# Editing a nanobody against an Hpt domain, one residue at a time

## The starting design and how it sits

The target is an Hpt domain-containing protein from Nitrospira sp. Hpt domains are best known as phosphate-relaying modules in bacterial signalling. The binder is a nanobody, a single antibody domain of 113 residues, and both chains are numbered sequentially from their first residue, so the nanobody numbers do not follow an antibody scheme.

Target sequence: MSDMAPVTSSCGAGPIVVLVDSAFEPLIPKFMANRNKELATMTEALATSDFATIRQLAHGMKGVSGSYGFHAMTTIAGRMEEAAKVANGTSIRQDLLELASYLTRVEITYE

Starting nanobody sequence: QVQLQESGGGLVQAGGSLRLSCAASGNISSLDIMGWYRQAPGKEREFVAAITRGGTTLYADSVKGRFTISRDNAKNTVYLQMNSLKPEDTAVYYCASVVMPYWGQGTQVTVSS

Predicted complex (target, then binder):
């Protein structure tokens, strides 16, 4: 039910709490470092219209982010994967911007 | 871990320019993409610009054409050249790793009308 009205504007919303299984806590630094590398690589791939690379990385990001509880990242990565399949660079640029905005709001909580 | 130190903020008249700097130290291998964010009083932090280690840039629409992000990898430093400043650009500017939530302390930019 909550998926029917996605929040496309991140303005005005408070922090996004990400609930991460405490067993994953030692893995979080590497998980985040890998996401930084992936984002950089996708940003460079967009500049050269390398949509195959974007599709591959977005697919992997979608899978791994969901396992860690980063559900907004999963949603953004899924849209980016689909946009890459049809070479929609404008949509991919907006998804990268949305991902960057999302990260300003994340607060990790371990359970 | 990564430490980020911003500098270069200040008071400037509308239409003026400022150049912000962000020096990074520590585990620099996690800095493949770095960026600038800003937070105006009473508003949420918003994305401004990012740059990859290879020099590829990404800008928010509100600053595109006025701001230029650049990077000196040898010095582990990222810059934000801000031209044609408007009162709406008044904010605390933060340097950050875009994916990882490492933030500097922020530097105040005030643009007077």
């Amino acid at each position: 039910m909550s998926d029917m009205a996605p929040v496309t504007s991140s303005c005005g919303a408070g922090p996004i709490v990400v609930l991460v299984d405490s067993a994953f806590e030692p893995l979080i630094p590497k998980f985040m470092a890998n996401r930084n590398k992936e984002l950089a690589t996708m940003t460079e791939a967009l500049a050269t219209s390398d949509f195959a690379t974007i599709r591959q990385l977005a697919h992997g990001m979608k899978g791994v982010s969901g396992s860690y509880g980063f559900h907004a990242m999963t949603t953004i990565a899924g849209r980016m994967e689909e946009a890459a399949k049809v070479a929609n660079g404008t949509s991919i640029r907006q998804d990268l911007l949305e991902l960057a905005s999302y990260l300003t709001r994340v607060e990790i909580t371990y359970e | 871990q990564v430490q980020l130190q911003e500098s270069g903020g200040g008071l400037v008249q509308a239409g003026g320019s400022l150049r912000l700097s962000c020096a990074a130290s520590g585990n620099i291998s996690s800095l493949d993409i770095m960026g600038w964010y800003r937070q105006a009083p009473g508003k949420e932090r918003e994305f401004v610009a990012a740059i990859t280690r290879g020099g590829t840039t990404l800008y928010a629409d509100s600053v595109k054409g006025r701001f230029t992000i650049s990077r000196d990898n040898a010095k582990n430093t990222v810059y934000l050249q801000m031209n044609s400043l408007k009162p709406e650009d008044t904010a605390v500017y933060y340097c950050a790793s875009v994916v990882m939530p490492y933030w500097g302390q922020g530097t105040q930019v005030t643009v007077s009308s």

The structures and binding effects described here were all computed, and only experiments could confirm them.

In the starting model, the nanobody lay across helices of the target. CDR1 sat over the target's Asn36: Asp32 and Ile33 each made a backbone hydrogen bond to it, Asp32 also rested on Lys37, and Ile33 reached Leu39 and Ala40. In CDR2, Thr52 and Thr56 lay against Thr43 and Glu44 of the target, with Thr52 also touching Ala40 and hydrogen bonding to Glu44. Further along, Leu58 covered the target's Leu96 and Leu97.

CDR3 added a largely hydrophobic patch. Val98 met Leu39 and Ala100, Val99 nestled among Met32, Arg35, Asn36 and Leu103, and Met100 touched Met32. The framework contributed too. Tyr37 hydrogen bonded to the backbone of the target's Ala100 and packed on Thr104, Phe47 covered Leu97 and Ala100, Trp103 met Thr104, and Asp61 formed a salt bridge with Arg93. The binder's Glu44 lay on Gly12 and Ala13, while its Lys64 sat near Arg93, a neighbor of like charge.

Each step below changed one or two residues of the template, the running best design, which at first was the starting design itself.

## Step 1: p.Met100Leu

Met100, in CDR3, packed on the target's Met32. The edit exchanged one hydrophobic side chain for another of similar size, but branched and less flexible.

The edit was expected to help, so Leu100 became part of the template. The new side chain still packed on Met32. A stiffer side chain may pay a smaller cost on being held in place, though the contacts themselves do not show why leucine was preferred.

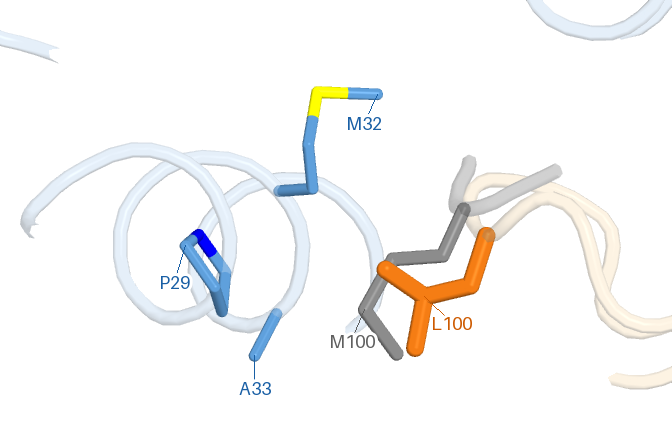
The p.Met100Leu edit, with the old side chain in gray, the new one in orange and the target's Pro29, Met32 and Ala33 in blue. Throughout, dashed lines are the polar contacts of just the one model drawn; the text follows the consensus of the predictions, so the two can differ.

## Step 2: p.Ile33Asn

Ile33 of CDR1 made a backbone hydrogen bond to the target's Asn36 and packed on Asn36, Leu39 and Ala40. Asparagine put a polar amide where there had been a greasy side chain.

This edit was expected to hurt badly, and the template kept Ile33. The modelling no longer settled on a reliable placement for the variant, so it offers no new contacts to read. A likely reason is that asparagine is a poor match for the hydrophobic surface of Leu39 and Ala40.

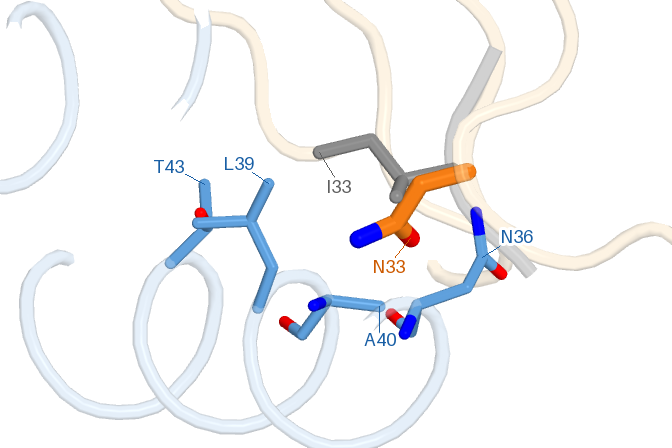
The p.Ile33Asn variant laid onto the earlier design's pose, with the target's Asn36, Leu39, Ala40 and Thr43.

## Step 3: p.Tyr59Leu

Tyr59, at the end of CDR2, made a hydrogen bond to the target's Arg93 through its backbone. Its side chain had no listed contact. Leucine removed both the ring and the hydroxyl.

The edit was expected to make little difference, and the template stayed as it was. Leu59 kept the backbone hydrogen bond to Arg93, as might be expected when the side chain is not what makes the contact. Elsewhere, the binder's Ser97 lost a hydrogen bond to Asn36, with no evident penalty overall.

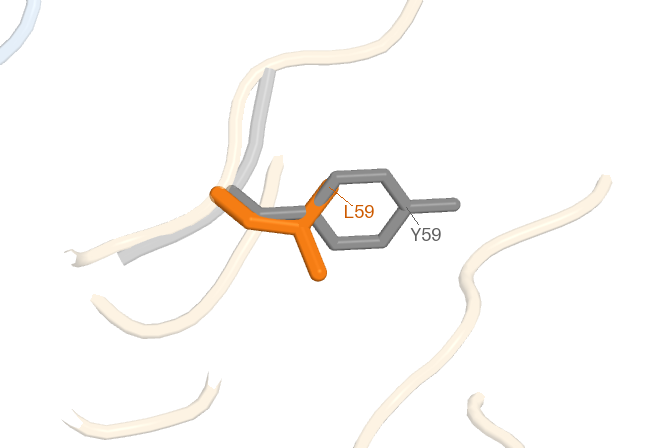
The p.Tyr59Leu edit, where no target residue is close enough to be drawn.

## Step 4: p.Ser30Gly/p.Ser97His

Two edits came together here. Ser30, in CDR1, made only glancing contact with the target's Ala33 and Asn36, and glycine took away its side chain. Ser97, in CDR3, hydrogen bonded to Asn36, and histidine replaced it with a larger aromatic ring.

The pair was expected to hurt, and neither edit was kept. Gly30 still grazed Asn36, while His97 packed on Asn36 in place of the hydrogen bond. Losing that bond is a tempting explanation, but it also disappeared in step 3 without apparent harm. The cause remains open, as does the share of each edit.

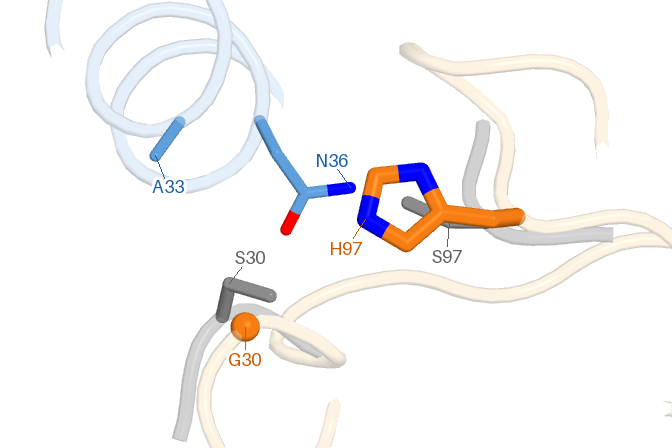
The p.Ser97His and p.Ser30Gly edits, with the target's Ala33 and Asn36.

## Step 5: p.Thr52Lys

Thr52, in CDR2, packed on the target's Ala40, Thr43 and Glu44 and hydrogen bonded to Glu44. Lysine brought a long side chain with a positive charge, opposite to that of Glu44.

The edit was expected to hurt badly, and Thr52 remained in the template. No trustworthy arrangement emerged for the variant. Opposite charge was evidently not enough here, perhaps because a long chain does not fit where a small one had been closely packed.

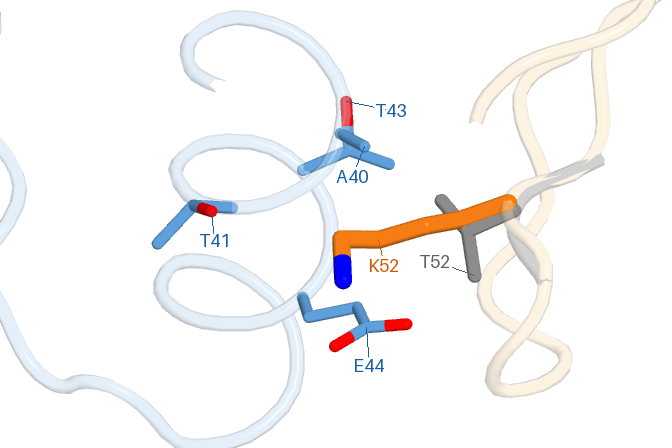
The p.Thr52Lys variant laid onto the earlier design's pose, with the target's Ala40, Thr41, Thr43 and Glu44.

## Step 6: p.Thr52Arg

The same threonine, with its contacts to Ala40, Thr43 and Glu44, was next replaced by arginine. This is also long and positive, but its broad, flat end group can form several hydrogen bonds.

Again the edit was expected to hurt badly, and the template did not change. The model gave no dependable position for Arg52. The result is consistent with the same inference about size: the extra bulk probably cost more than an attraction to Glu44 could return.

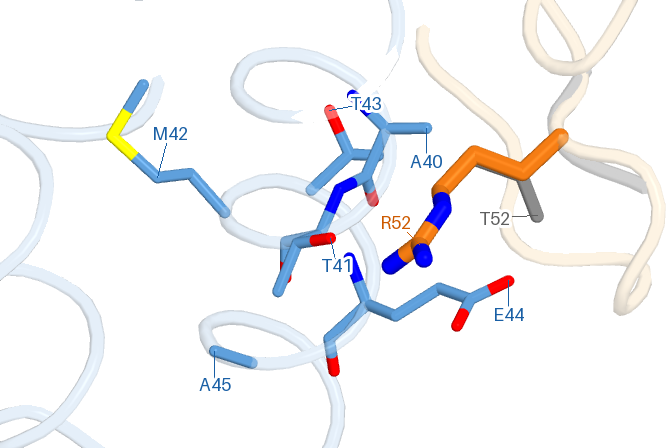
The p.Thr52Arg variant laid onto the earlier design's pose, with the target's Ala40, Thr41, Met42, Thr43, Glu44 and Ala45.

## Step 7: p.Leu58Phe

Leu58, in CDR2, packed on Leu96 and Leu97 of the target. Phenylalanine kept the hydrophobic character but swapped a compact, branched side chain for a larger flat ring.

The edit was expected to hurt badly, so Leu58 stayed. The variant's pose could not be relied on. Since phenylalanine is also hydrophobic, the trouble more likely lay in its size and shape than in its polarity.

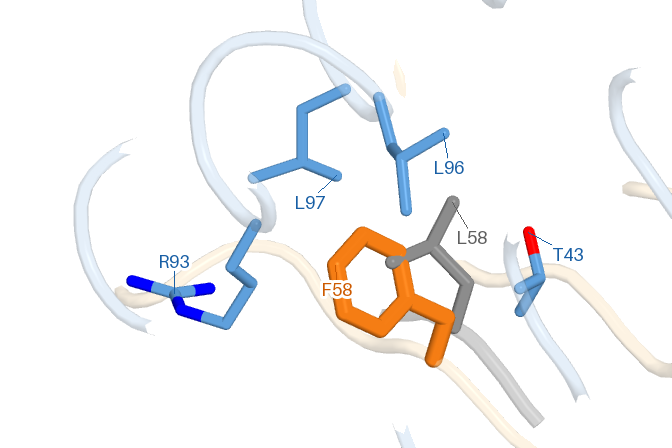
The p.Leu58Phe edit, with the target's Thr43, Arg93, Leu96 and Leu97.

## Step 8: p.Thr56Ala/p.Val99Tyr

Thr56, in CDR2, packed on the target's Thr43 and Glu44, and alanine trimmed it to a single methyl group. Val99, in CDR3, packed on Met32, Arg35, Asn36 and Leu103, and tyrosine put a large aromatic ring there.

Together the edits were expected to change little, and the template was left alone. Ala56 touched the same two residues as before. Tyr99 kept only Met32 among its packing partners but gained a backbone hydrogen bond to Asn36, and Val98 newly reached Leu103. Against this, the hydrogen bonds from Asp32 and Ile33 to Asn36, and from Tyr37 to Ala100, were lost. Gains and losses may have roughly cancelled, but the pair cannot show what either edit did alone.

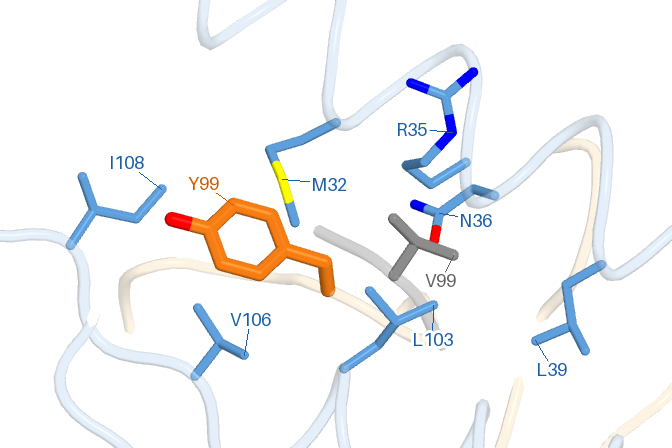
The p.Val99Tyr edit, with the target's Met32, Arg35, Asn36, Leu39, Leu103, Val106 and Ile108.

## Step 9: p.Thr52Leu

Position 52 came up again, this time with leucine. The threonine both packed on Ala40, Thr43 and Glu44 and hydrogen bonded to Glu44. Leucine could offer hydrophobic contact but no hydrogen bond from its side chain.

The edit was expected to hurt badly, and the template kept its threonine. No convincing placement was found. A plausible reason is that leucine left the polar Glu44 without a partner, while also being bulkier than threonine.

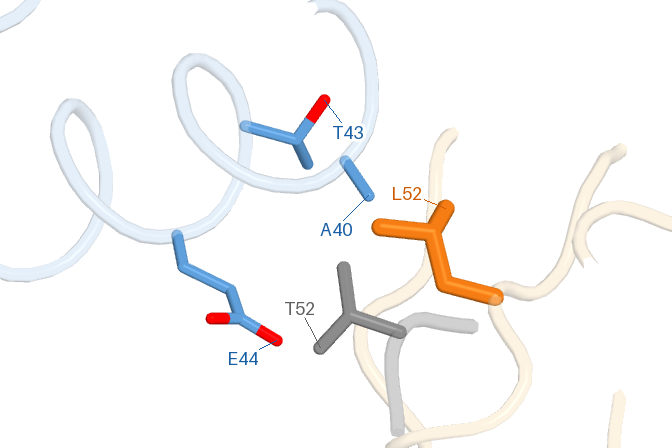
The p.Thr52Leu edit, with the target's Ala40, Thr43 and Glu44.

## Step 10: p.Thr52Leu/p.Gly54Asn

The leucine at position 52 was now paired with a second CDR2 edit. Gly54 made a backbone hydrogen bond to the target's Glu44, and asparagine gave that position a polar side chain.

The pair was expected to hurt badly, and both edits were dropped. The model was once more too uncertain to supply contacts. Because p.Thr52Leu had the same outcome alone, the pair says little about Gly54, except that asparagine there did not rescue the leucine.

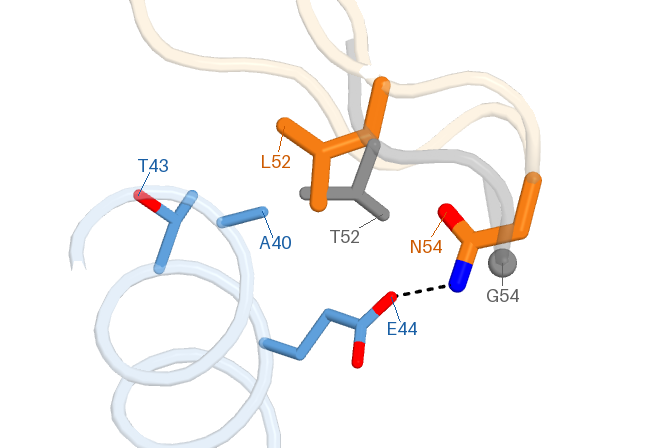
The p.Thr52Leu and p.Gly54Asn edits, with the target's Ala40, Thr43 and Glu44.

## Step 11: p.Ile33Gln/p.Val98Met

Ile33 had its backbone hydrogen bond to Asn36 and its packing on Asn36, Leu39 and Ala40. Glutamine made it polar but longer than the asparagine of step 2. Val98, in CDR3, packed on Leu39 and Ala100, and methionine made it longer and more flexible.

The combination was expected to hurt badly, and the template was unchanged. This time the contacts could be read, and many survived. Gln33 kept the backbone bond to Asn36, still packed on Leu39 and Ala40, and added a hydrogen bond to the backbone of Ala40. Met98 touched the same residues as Val98, but Tyr37 lost its hydrogen bond to Ala100. The polar group at position 33 may again have suited its hydrophobic neighbors poorly, though the part played by methionine cannot be separated.

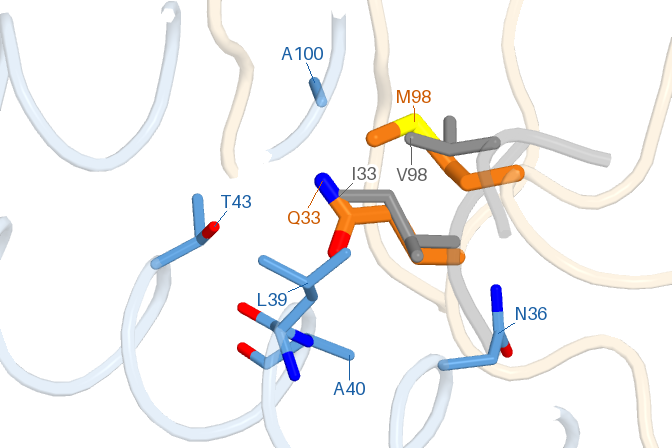
The p.Ile33Gln and p.Val98Met edits, with the target's Asn36, Leu39, Ala40, Thr43 and Ala100.

## Step 12: p.Leu58Pro

Leu58, covering the target's Leu96 and Leu97, was replaced by proline, which is smaller, still nonpolar, and restricts the backbone.

The edit was expected to hurt badly, and Leu58 was retained. The variant had no pose worth interpreting. Proline probably filled the space over the two leucines less well, and its rigid ring may also have disturbed the loop.

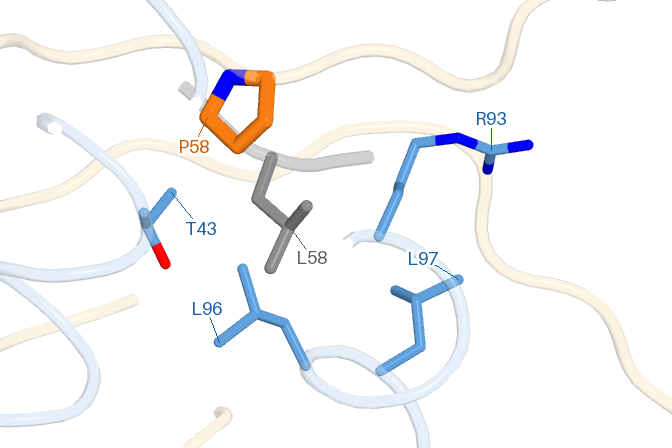
The p.Leu58Pro edit, with the target's Thr43, Arg93, Leu96 and Leu97.

## Step 13: p.Thr52Ser

Serine was the gentlest change tried at position 52. It kept the hydroxyl of threonine, and so the possibility of a hydrogen bond to Glu44, but lacked the methyl group that could help pack on Ala40 and Thr43.

Even so, the edit was expected to hurt badly, and the template still held Thr52. The predicted complex was not firm enough to give contacts. The missing methyl is the obvious suspect, although so large an effect from so small a change is surprising.

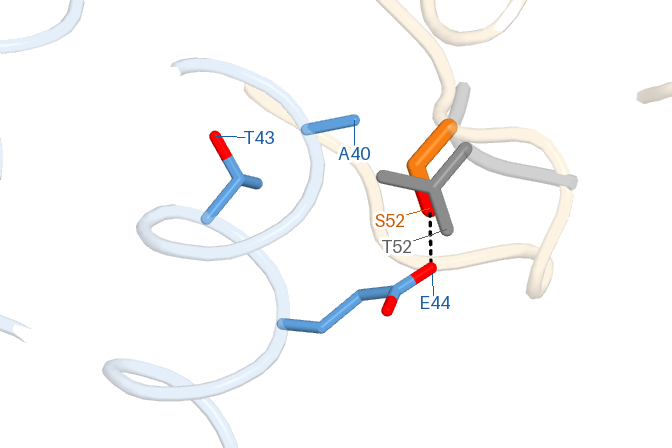
The p.Thr52Ser edit, with the target's Ala40, Thr43 and Glu44.

## Step 14: p.Asp32Tyr/p.Val99Ala

Asp32, in CDR1, made a backbone hydrogen bond to Asn36 and packed on Lys37. Tyrosine replaced its negative charge with a large aromatic side chain. Val99, in CDR3, packed on Met32, Arg35, Asn36 and Leu103, and alanine made it smaller.

The pair was expected to help, and both edits entered the template. Tyr32 kept the backbone bond and packed on Asn36 as well as Lys37. Ala99 held on to Arg35, Asn36 and Leu103 but gave up Met32, and Leu100 moved its packing from Met32 to Asn36. The broader surface of tyrosine may account for some of the gain, but the two edits were not tested apart.

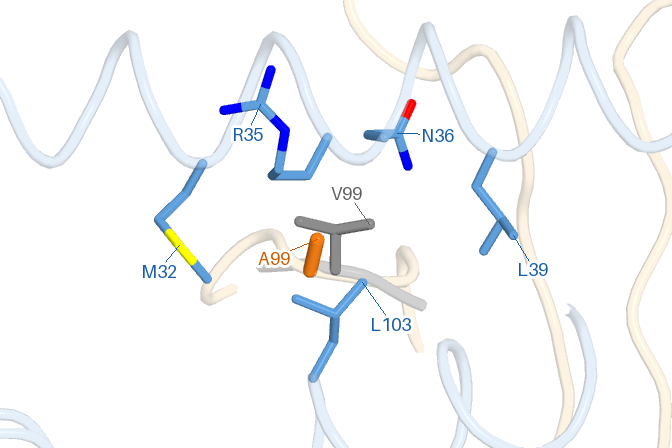
The p.Val99Ala edit, with the target's Met32, Arg35, Asn36, Leu39 and Leu103.

## Step 15: p.Tyr59Ala

Tyr59 still made its backbone hydrogen bond to Arg93. Alanine removed nearly all of the side chain, going further than the leucine of step 3.

The edit was expected to make little difference, and the template kept Tyr59. Ala59 preserved the backbone bond, and the binder's Lys64 now packed on Arg93. As with leucine, the result suggests that the side chain at this position contributes little.

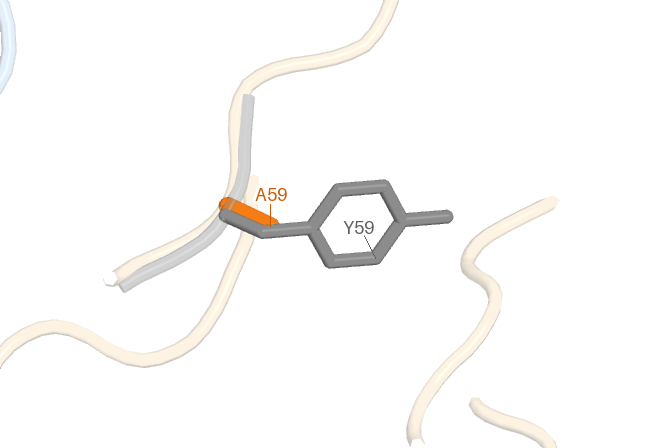
The p.Tyr59Ala edit, where no target residue is close enough to be drawn.

## Step 16: p.Leu58Lys

Leu58 continued to pack on Leu96 and Leu97. Lysine offered a chain of similar reach, but with a positive charge at its end.

The edit was expected to hurt badly, and the template held on to Leu58. The variant could not be placed with any assurance. A charged group is costly to bury against two leucines, which probably explains much of the loss.

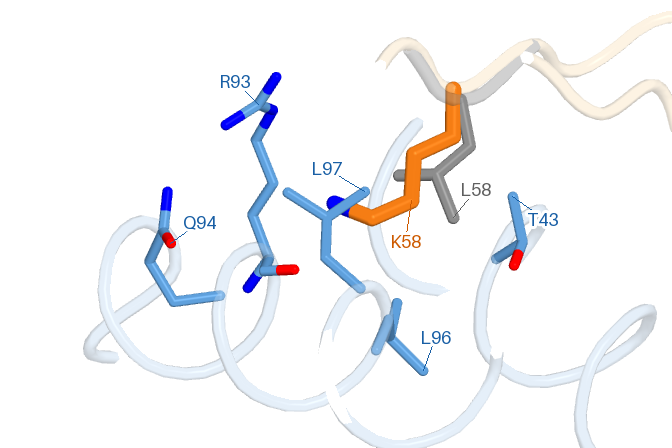
The p.Leu58Lys variant laid onto the earlier design's pose, with the target's Thr43, Arg93, Gln94, Leu96 and Leu97.

## Step 17: p.Ala99Gly/p.Leu100Trp

Both edits fell in CDR3, on residues that had changed earlier. Ala99 packed on Arg35, Asn36 and Leu103, and glycine removed its last methyl group. Leu100 packed on Ala33 and Asn36, and tryptophan put a much larger aromatic ring in its place.

The pair was expected to hurt, and the template kept Ala99 and Leu100. Gly99 only brushed Met32 and Leu103, whereas Trp100 packed on Pro29, Met32 and Ala33. The new ring's contacts evidently did not make up for what was lost, perhaps including the small hydrophobic contact of Ala99. Which edit did more harm is unknown.

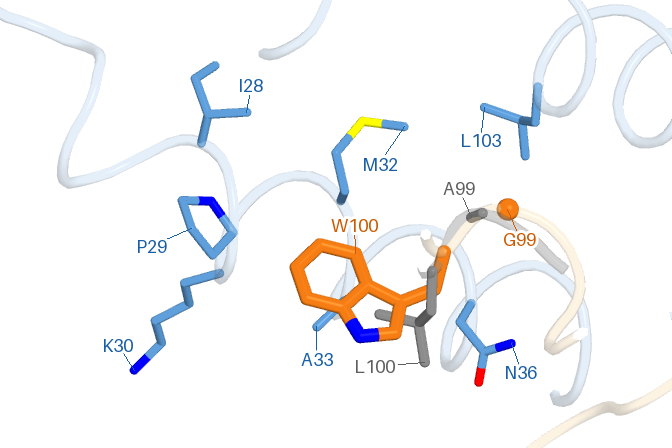
The p.Leu100Trp and p.Ala99Gly edits, with the target's Ile28, Pro29, Lys30, Met32, Ala33, Asn36 and Leu103.

## The final design

The best design overall was the template from step 14, which carried p.Asp32Tyr, p.Val99Ala and p.Met100Leu. It was expected to bind far better than the starting design, and its interface was predicted with confidence.

Final nanobody sequence: QVQLQESGGGLVQAGGSLRLSCAASGNISSLYIMGWYRQAPGKEREFVAAITRGGTTLYADSVKGRFTISRDNAKNTVYLQMNSLKPEDTAVYYCASVALPYWGQGTQVTVSS

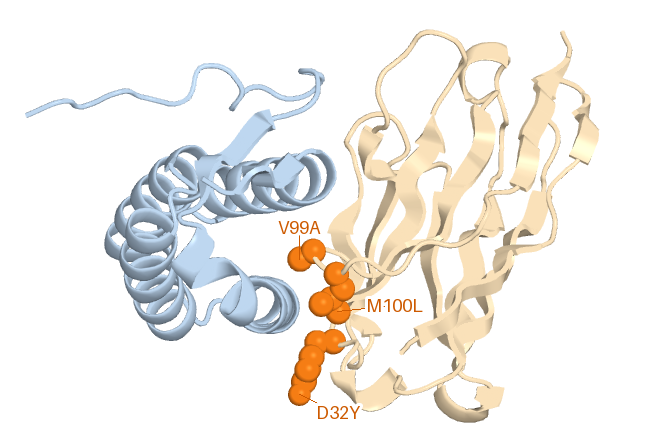
The whole final complex, with the target in pale blue, the binder in pale orange and the side chains that differ from the start as orange spheres.

## What this target wants from a binder

The predictions favor a binder that keeps a few closely fitted contacts intact and adjusts the residues around them. The clearest anchor was Thr52, against the target's Ala40, Thr43 and Glu44. Lysine, arginine, leucine and serine were all expected to hurt badly there, so the site seems to want a small side chain with both a hydroxyl and a methyl group. Leu58 was just as demanding. Over Leu96 and Leu97, the predictions favor leucine itself, and advise against a larger ring, proline or a charge.

At position 33, beside Leu39 and Ala40, they favor a hydrophobic side chain such as isoleucine. Asparagine failed alone, and glutamine failed alongside p.Val98Met, so the case against polar residues is good but not complete.

Around Asn36, the predictions favor tyrosine at 32 together with alanine at 99, a pairing whose credit cannot be divided. Position 99 also accepted tyrosine, alongside p.Thr56Ala, with little change, while glycine there accompanied a loss. At position 100, leucine was favored over methionine on its own evidence; tryptophan is best avoided for now, although it was tried only together with glycine at 99.

Position 59 appears free to vary, since its contact with Arg93 comes from the backbone and both leucine and alanine were tolerated. Such a position could be used to tune other properties of the nanobody. The framework contacts, including the salt bridge from Asp61 to Arg93, were never edited, so keeping them is a sensible default rather than a tested lesson.